# Designing a minibinder against a STAS/SEC14 domain-containing protein

The target was a STAS/SEC14 domain-containing protein from Myxococcota, possibly a single domain of a larger chain. The binding site lay mainly along one helix, beside a short stretch of strand.

Target sequence: MTAMSTPPFEPWLTLRVDGPVAVMTRTATPFERIEDVRRAYGTLTETLEALEAVPCLLTDLRPAPGRNDPAFEKVLAPLRRRIYAAFERRAVVVRTAIGRLQVQRHADADGIAMRVFLEPDEALDWLRGS

Starting binder, 87 residues: SEEMSEEEKEELKRLREKIVRIFEKVLEAAKENGVSESILKLIRMFIEVAENATSVDELRELFDLFLDWYKENLGDILGGIDLDIDD

The predicted pose of the binder on its target:
Amino acid sequence: MTAMSTPPFEPWLTLRVDGPVAVMTRTATPFERIEDVRRAYGTLTETLEALEAVPCLLTDLRPAPGRNDPAFEKVLAPLRRRIYAAFERRAVVVRTAIGRLQVQRHADADGIAMRVFLEPDEALDWLRGS
Amino acid sequence: SEEMSEEEKEELKRLREKIVRIFEKVLEAAKENGVSESILKLIRMFIEVAENATSVDELRELFDLFLDWYKENLGDILGGIDLDIDD
């Protein structure tokens, strides 16, 4: 890593902005400590909340490790809700149809309007109104 | 690239038909019992995933998930539905 600085949420999360869409990726790098979860998602949340003219969020979970440790999920859940609240439209991309069902089930239970896709291009099209 | 044998295709077809039939029975029973639209939507998503599954392993994983969800959300309401897919 030889750039000016590495964002505090790497290597667990990456972020790019593609016009009206913030693209967040949960990488394959596992979290080992709760403090890393809090710091990574905390700083990512602040970064996302500061974006202007970016009404859409795409969350790419395809690289993500399997299940989160329950203790990590407890820290993550409120930050995830803040992230979602910062955007008008939300899409999630997953690897499997069963993963799609699980993410959609949890979103519906939490009352969060979002769509879940298997293909990133379909998610981007939907986010942009295509 | 590797294709499924005819035996595997027949097993997939039989399992899919049985699972979809079970999910459809649960959907109809849920409608008759006035469960929330959120529950009905999820049952319809289970059906969609079953109809598009590409392997027996995927169908069995889906069904295991359905059973756990069903027991937690509908089992006391909709008793009497046969959920056994193994013959």
């Amino acid at each position: 890593m030889t750039a000016m600085s590495t964002p505090p949420f790497e290597p667990w999360l990456t972020l790019r902005v593609d016009g009206p869409v913030a693209v967040m990726t949960r990488t394959a790098t596992p979290f080992e400590r709760i403090e890393d979860v809090r710091r990574a998602y905390g700083t990512l949340t602040e970064t996302l909340e500061a974006l202007e003219a970016v009404p859409c969020l795409l969350t790419d979970l395809r690289p993500a490790p399997g299940r989160n440790d329950p203790a990590f999920e407890k820290v993550l859940a409120p930050l995830r809700r803040r992230i979602y609240a910062a955007f008008e439209r939300r899409a999630v991309v997953v690897r499997t149809a069963i993963g799609r069902l699980q993410v959609q089930r949890h979103a519906d239970a939490d009352g969060i309007a979002m769509r879940v896709f298997l293909e990133p291009d379909e998610a981007l099209d939907w986010l942009r109104g295509s | 690239s590797e294709e499924m044998s005819e035996e595997e295709k027949e097993e997939l077809k039989r399992l899919r038909e049985k699972i979809v039939r079970i999910f459809e029975k649960v959907l109809e029973a849920a409608k008759e019992n006035g469960v929330s639209e959120s529950i009905l939507k999820l049952i319809r998503m289970f059906i969609e995933v079953a109809e598009n599954a590409t392997s027996v392993d995927e169908l069995r994983e889906l069904f295991d998930l359905f059973l756990d969800w069903y027991k937690e959300n509908l089992g006391d309401i909709l008793g009497g539905i046969d959920l056994d897919i193994d013959d």

At the start, the binder presented its second and third helices to the site. On helix 2, Leu42 lay against target Arg105, Met45 against Leu101 and Gln104, Phe46 against Leu101, and Val49 against Ala97 and Leu101, while Glu48 formed a salt bridge with Arg100. On helix 3, Glu61 and Leu62 met target Ile98, Leu65 met Gln102, and Trp69 met Arg105.

At each step a script introduced mutations into the running best binder. All structures and outcomes here were computed, so each verdict came from a prediction and not from an assay.

## Step 1

For binding to the target, p.Lys41Leu + p.Leu62Trp + p.Leu65Tyr + p.Trp69Gln was predicted to be very harmful. The binder could no longer be placed with confidence. Larger rings replaced the leucines facing target Ile98 and Gln102, the indole against Arg105 was removed, and a lysine that grazed Gln104 became hydrophobic. Crowding or lost packing may have been responsible, but no single mutation could be blamed. The starting design remained the running best.

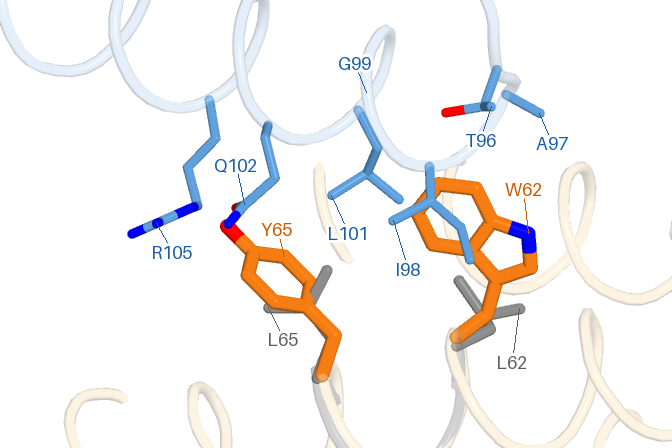
Binder p.Leu65Tyr + p.Leu62Trp overlaid on the earlier pose, with old side chains gray, new ones orange, and target residues, including Ile98, Leu101 and Gln102, blue. Only one of the repeated predictions is pictured each time, with dashes for its possible hydrogen bonds; the text goes by what most predictions agree on, which may be fewer bonds.

## Step 2

Binding-wise, the p.Lys41Asn + p.Leu42Met variant was predicted to be improved. On helix 2, Lys41 had only brushed target Gln104, and Asn41 made no lasting contact. Met42 rested on target Arg105, as the leucine had. Flexible, unbranched methionine may have fitted the arginine's aliphatic stem better, although the contacts did not settle which mutation mattered. Both were carried forward.

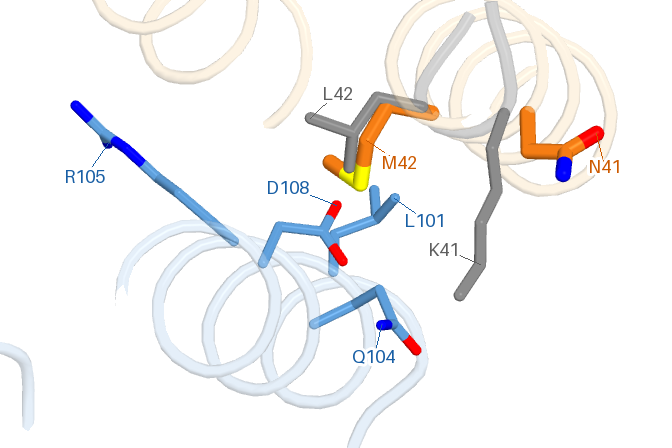
Binder p.Leu42Met + p.Lys41Asn beside target Leu101, Gln104, Arg105 and Asp108.

## Step 3

In the p.Glu17Lys + p.Leu65Phe variant, the binder's modelled hold on the target was stronger. Position 17, on helix 1, had no stable contact with either side chain. On helix 3, Leu65 had lain against target Gln102, whereas Phe65 also reached Leu101 and Arg105, and binder Asp68 gained a salt bridge to Arg105. The ring's broader coverage seemed the likelier cause, though it was not tested alone. Both mutations were kept.

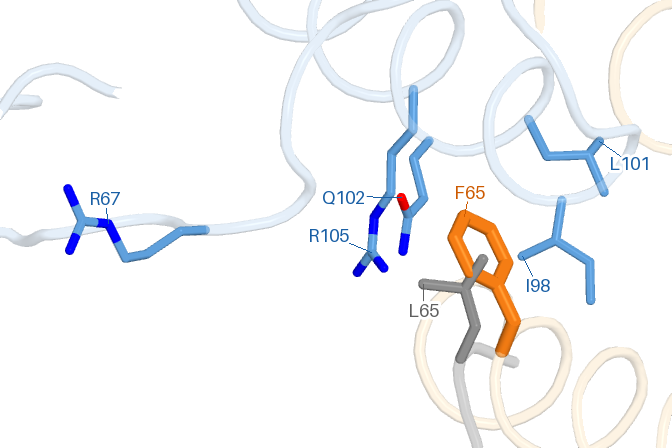
Binder p.Leu65Phe with target Ile98, Leu101, Gln102 and Arg105.

## Step 4

For target binding, p.Ser38Arg + p.Met42Val + p.Met45Tyr + p.Phe65Asn was computed to be severely harmful. No reliable binding mode emerged. In the running best, Met42, Met45 and Phe65 all converged on target Leu101, so replacing them together probably dismantled its hydrophobic cover. Any attraction between the new Arg38 and target Asp108, which the serine had skimmed, did not rescue the variant, and it was dropped.

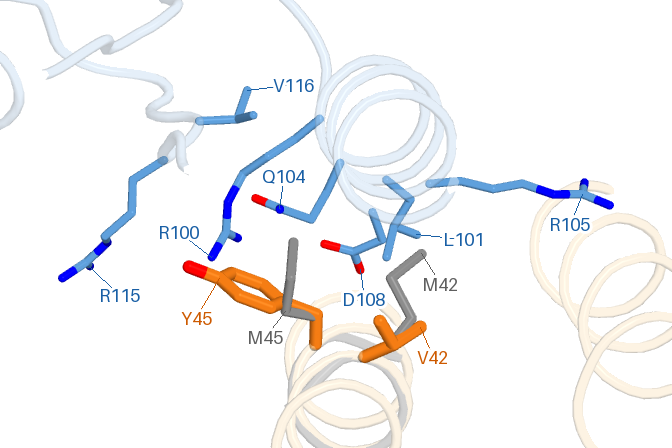
Binder p.Met45Tyr + p.Met42Val overlaid on the earlier pose, near target Arg100, Leu101, Gln104 and Arg105.

## Step 5

In predicted binding, the p.Glu3Pro + p.Lys13Glu + p.Lys25Arg + p.Leu62Phe variant was improved. Binder position 3, in a loop, and positions 13 and 25, on helix 1, made no persistent contact before or after. By now Leu62 touched target Ile98 and Leu101 only lightly. Phe62 settled against both and against Ala97, and neighbouring Phe65 gained contact with Ile98. The larger ring plausibly filled slack over this nonpolar patch, although the other mutations may have contributed. The variant became the running best.

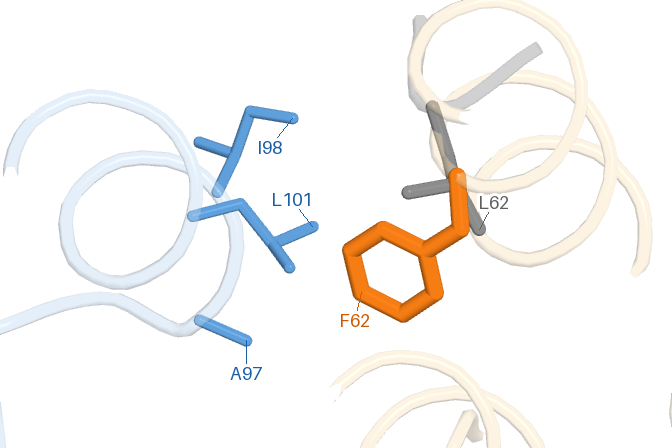
Binder p.Leu62Phe with target Ala97, Ile98 and Leu101.

## Step 6

In the p.Phe65Leu + p.Glu72Gln variant, the binder's predicted hold was much weaker. Leu65 kept target Ile98, Leu101 and Gln102 but no longer reached Arg105. Further along helix 3, the salt bridge from Glu72 to that arginine became a hydrogen bond from neutral Gln72. Both mutations thus took something from the same target residue, which suggested that Arg105 was an important anchor. Neither was kept.

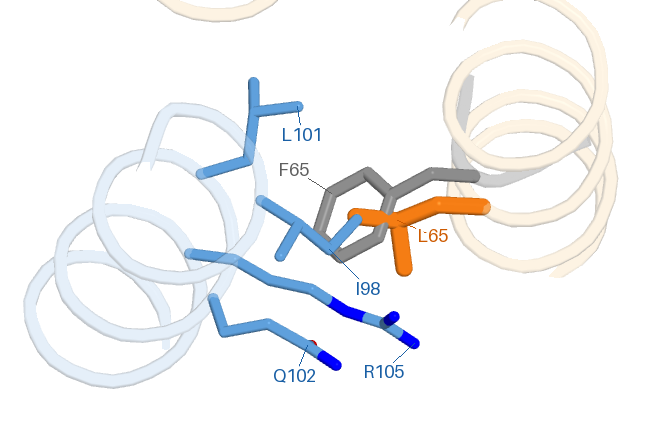
Binder p.Phe65Leu with target Ile98, Leu101, Gln102 and Arg105.

## Step 7

For binding to the target, p.Glu72Asp + p.Asp84Asn was predicted to be essentially inconsequential. The shorter Asp72 still formed the salt bridge to target Arg105, and binder loop position 84 had no regular partner either way. Charge appeared to matter more than length at position 72. The running best stayed as it was.

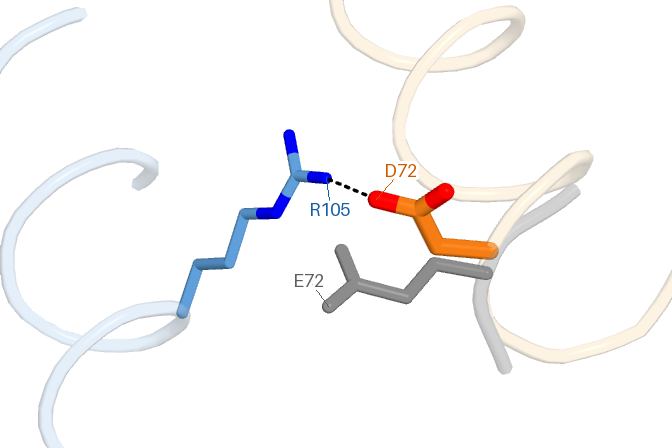
Binder p.Glu72Asp with target Arg105.

## Step 8

Binding-wise, the p.Met45Gln + p.Glu61Gln variant was greatly impaired in the prediction. Its position on the target became uncertain. Met45 had lain across target Arg100, Leu101 and Gln104, and Glu61 against Ile98. Glutamine is about as long as methionine, but its polar amide may have been costly to bury there. The lost charge at position 61 could also have mattered, and the pair was discarded.

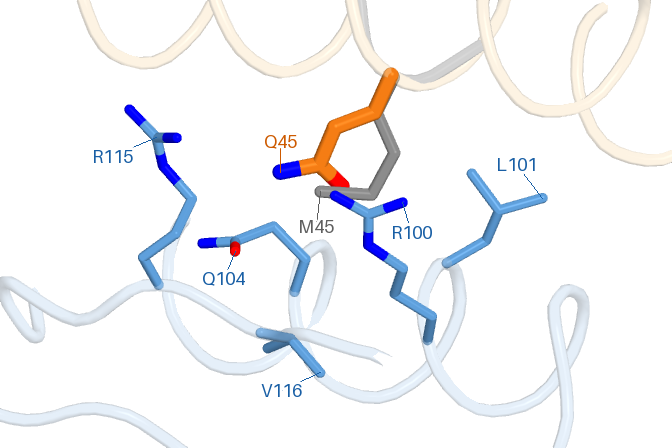
Binder p.Met45Gln overlaid on the earlier pose, near target Arg100, Leu101 and Gln104.

## Step 9

With p.Met45Phe + p.Phe46Met + p.Glu61Gln + p.Asp68Tyr, the binder's computed hold was far weaker. There was no trustworthy complex to inspect. Exchanging the residues at 45 and 46 preserved hydrophobicity beside target Leu101 but changed the shape. The variant also lost the Asp68 carboxylate that paired with target Arg105 and altered the residue against Ile98, so several explanations remained open. It was not retained.

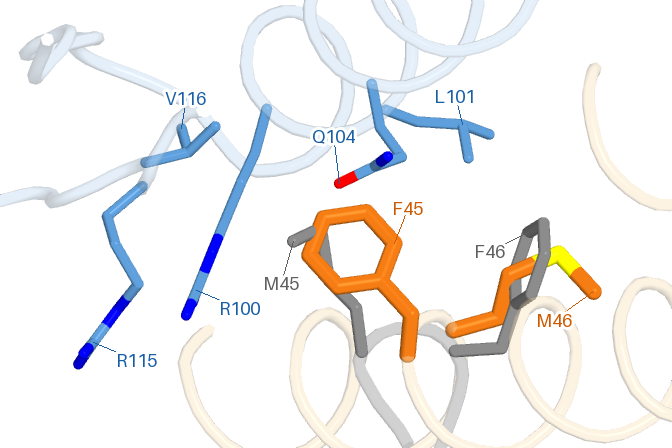
Binder p.Met45Phe + p.Phe46Met with target Arg100, Leu101 and Gln104.

## Step 10

For modelled binding, p.Met45Tyr + p.Glu61Arg was very harmful. The binder found no well-defined placement. A rigid tyrosine may have fitted poorly where methionine had followed the target helix, and Arg61 reversed a charge facing a site already bearing Arg100 and Arg105. The running best stood.

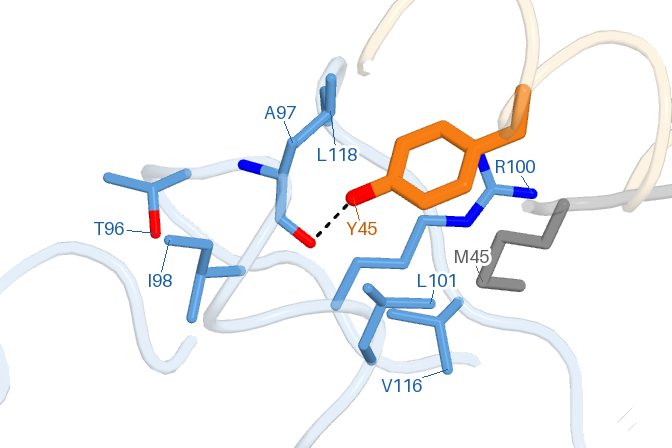
Binder p.Met45Tyr with target Ala97, Ile98, Arg100 and Leu101.

## Step 11

The p.Met45Ile + p.Phe46Tyr variant was expected to be severely impaired in binding. Its docking was again uncertain. Both mutations looked conservative, but isoleucine branches close to the backbone, and tyrosine added a hydroxyl to a ring that had rested on target Leu101. This part of helix 2 seemed to need a particular shape as well as hydrophobicity. Both were set aside.

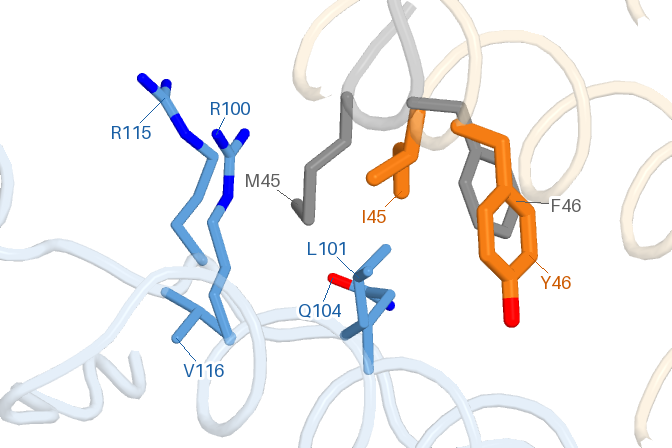
Binder p.Met45Ile + p.Phe46Tyr with target Arg100, Leu101 and Gln104.

## Step 12

In the p.Met42Ile + p.Asp68Asn variant, the predicted hold on the target was much weaker. No dependable arrangement of the chains was found. Met42 had contacted target Leu101, Gln104 and Arg105, while Asp68 had paired with Arg105. As in step 6, packing and charge around that arginine were altered together, and either could have caused the loss. The variant was rejected.

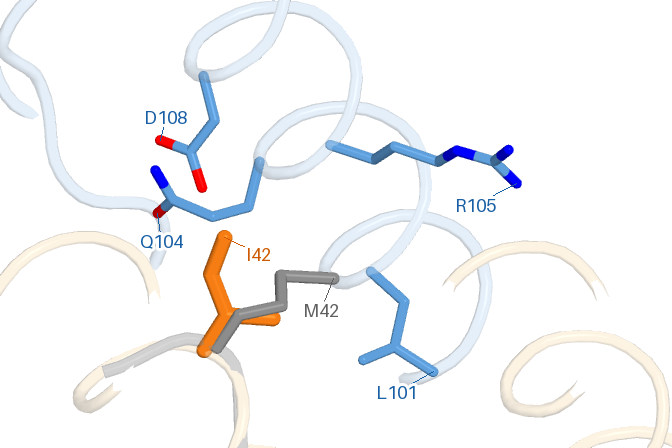
Binder p.Met42Ile overlaid on the earlier pose, near target Leu101, Gln104 and Arg105.

## Step 13

For binding to the target, p.Phe46Tyr + p.Glu48Arg + p.Phe65Trp + p.Asp68Asn was computed to be highly damaging. The new contacts could not be assigned reliably. Arg48 put a positive charge where glutamate had paired with target Arg100, and Asn68 removed a charged partner of Arg105. The enlarged rings at 46 and 65 may also have crowded target Leu101. None went forward.

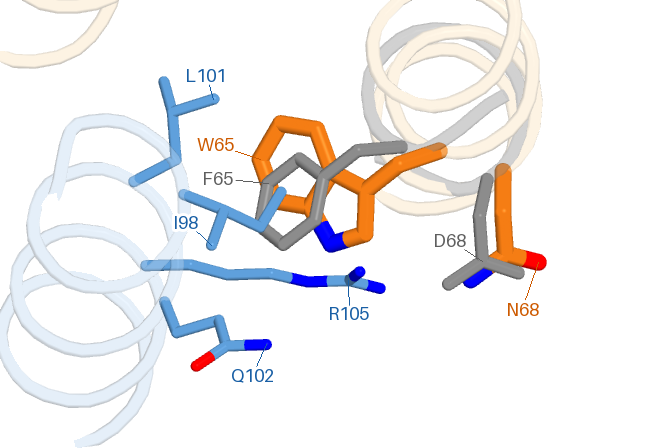
Binder p.Phe65Trp + p.Asp68Asn overlaid on the earlier pose, near target Ile98, Leu101, Gln102 and Arg105.

## Step 14

Binding-wise, the p.Ser38Thr + p.Asp68Glu variant was predicted to be about unchanged. Thr38 sat against target Asp108, which serine had only grazed, and Glu68 preserved the salt bridge to Arg105. The added contact brought no evident net gain, and position 68, like 72, seemed to accept either acid. The running best was not replaced.

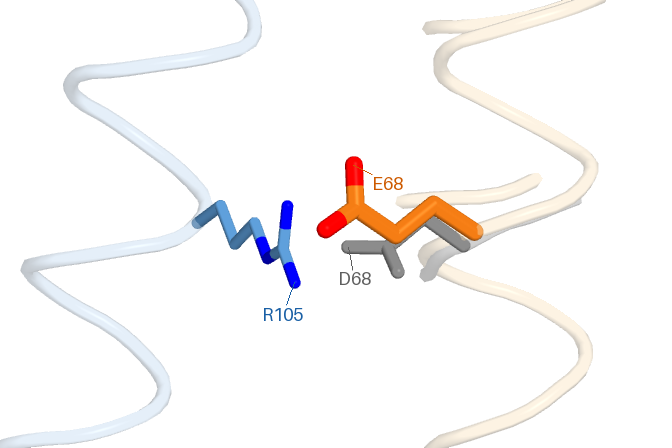
Binder p.Asp68Glu with target Arg105.

## Step 15

With p.Met42Phe + p.Met45Tyr + p.Glu48Gln + p.Phe62Val, the binder's modelled hold was far weaker. No convincing complex formed. Helix 2 gained bulky rings and lost the charge opposite target Arg100, while helix 3 lost the ring covering Ala97, Ile98 and Leu101. Crowding on one side and a gap on the other was a plausible reading. The variant was dropped.

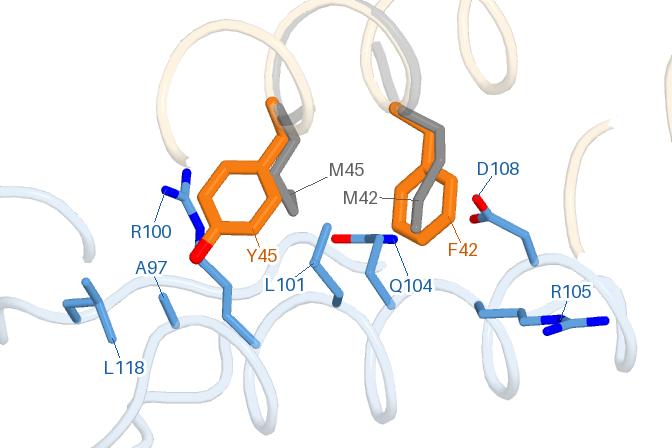
Binder p.Met42Phe + p.Met45Tyr overlaid on the earlier pose, near target Arg100, Leu101, Gln104 and Arg105.

## Step 16

For predicted binding, p.Asn41Lys + p.Phe65Leu was very harmful. The binder could not be positioned with any certainty, although both mutations restored starting residues. Leu65 had failed to reach target Arg105 in step 6 and may have done so again. Lysine might also have been repelled by target Arg115, which Asn41 lightly touched in the running best. Neither reversion was kept.

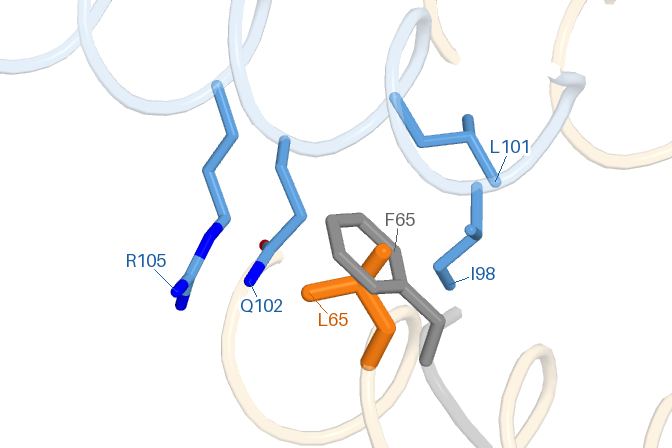
Binder p.Phe65Leu shown with target Ile98, Leu101, Gln102 and Arg105.

## The final design

The overall best was the design from step 5, whose predicted interface was confident and far better than the starting one. It carried p.Glu3Pro + p.Lys13Glu + p.Glu17Lys + p.Lys25Arg + p.Lys41Asn + p.Leu42Met + p.Leu62Phe + p.Leu65Phe.

Final sequence: SEPMSEEEKEELERLRKKIVRIFERVLEAAKENGVSESILNMIRMFIEVAENATSVDELREFFDFFLDWYKENLGDILGGIDLDIDD

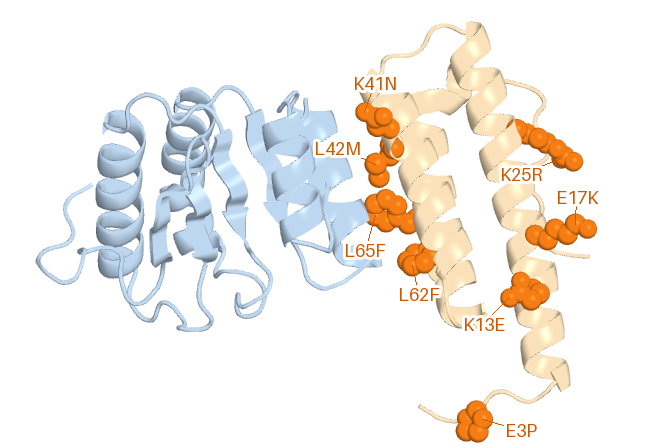
The whole final complex, with the target pale blue, the binder pale orange, and side chains that differ from the start as orange spheres.

## What this target wants from a binder

The predictions favored close hydrophobic cover over target Ala97, Ile98 and Leu101. Phenylalanines at binder positions 62 and 65 supplied it from helix 3, alongside Glu61, while flexible methionines at 42 and 45 joined Phe46 and Val49 on helix 2. They also favored acids opposite the target's arginines: Glu48 for Arg100, and either aspartate or glutamate at 68 and 72 for Arg105, which binder Met42, Phe65 and Trp69 also enclosed.

The predictions disfavored variants that neutralized or reversed those acids, put a β-branched residue at 42, or replaced Phe46, Glu61, Phe62 or Phe65. Every variant that replaced Met45, whether with a polar, branched or aromatic residue, fared far worse. Because mutations always came in groups, these preferences for individual positions remained inferences.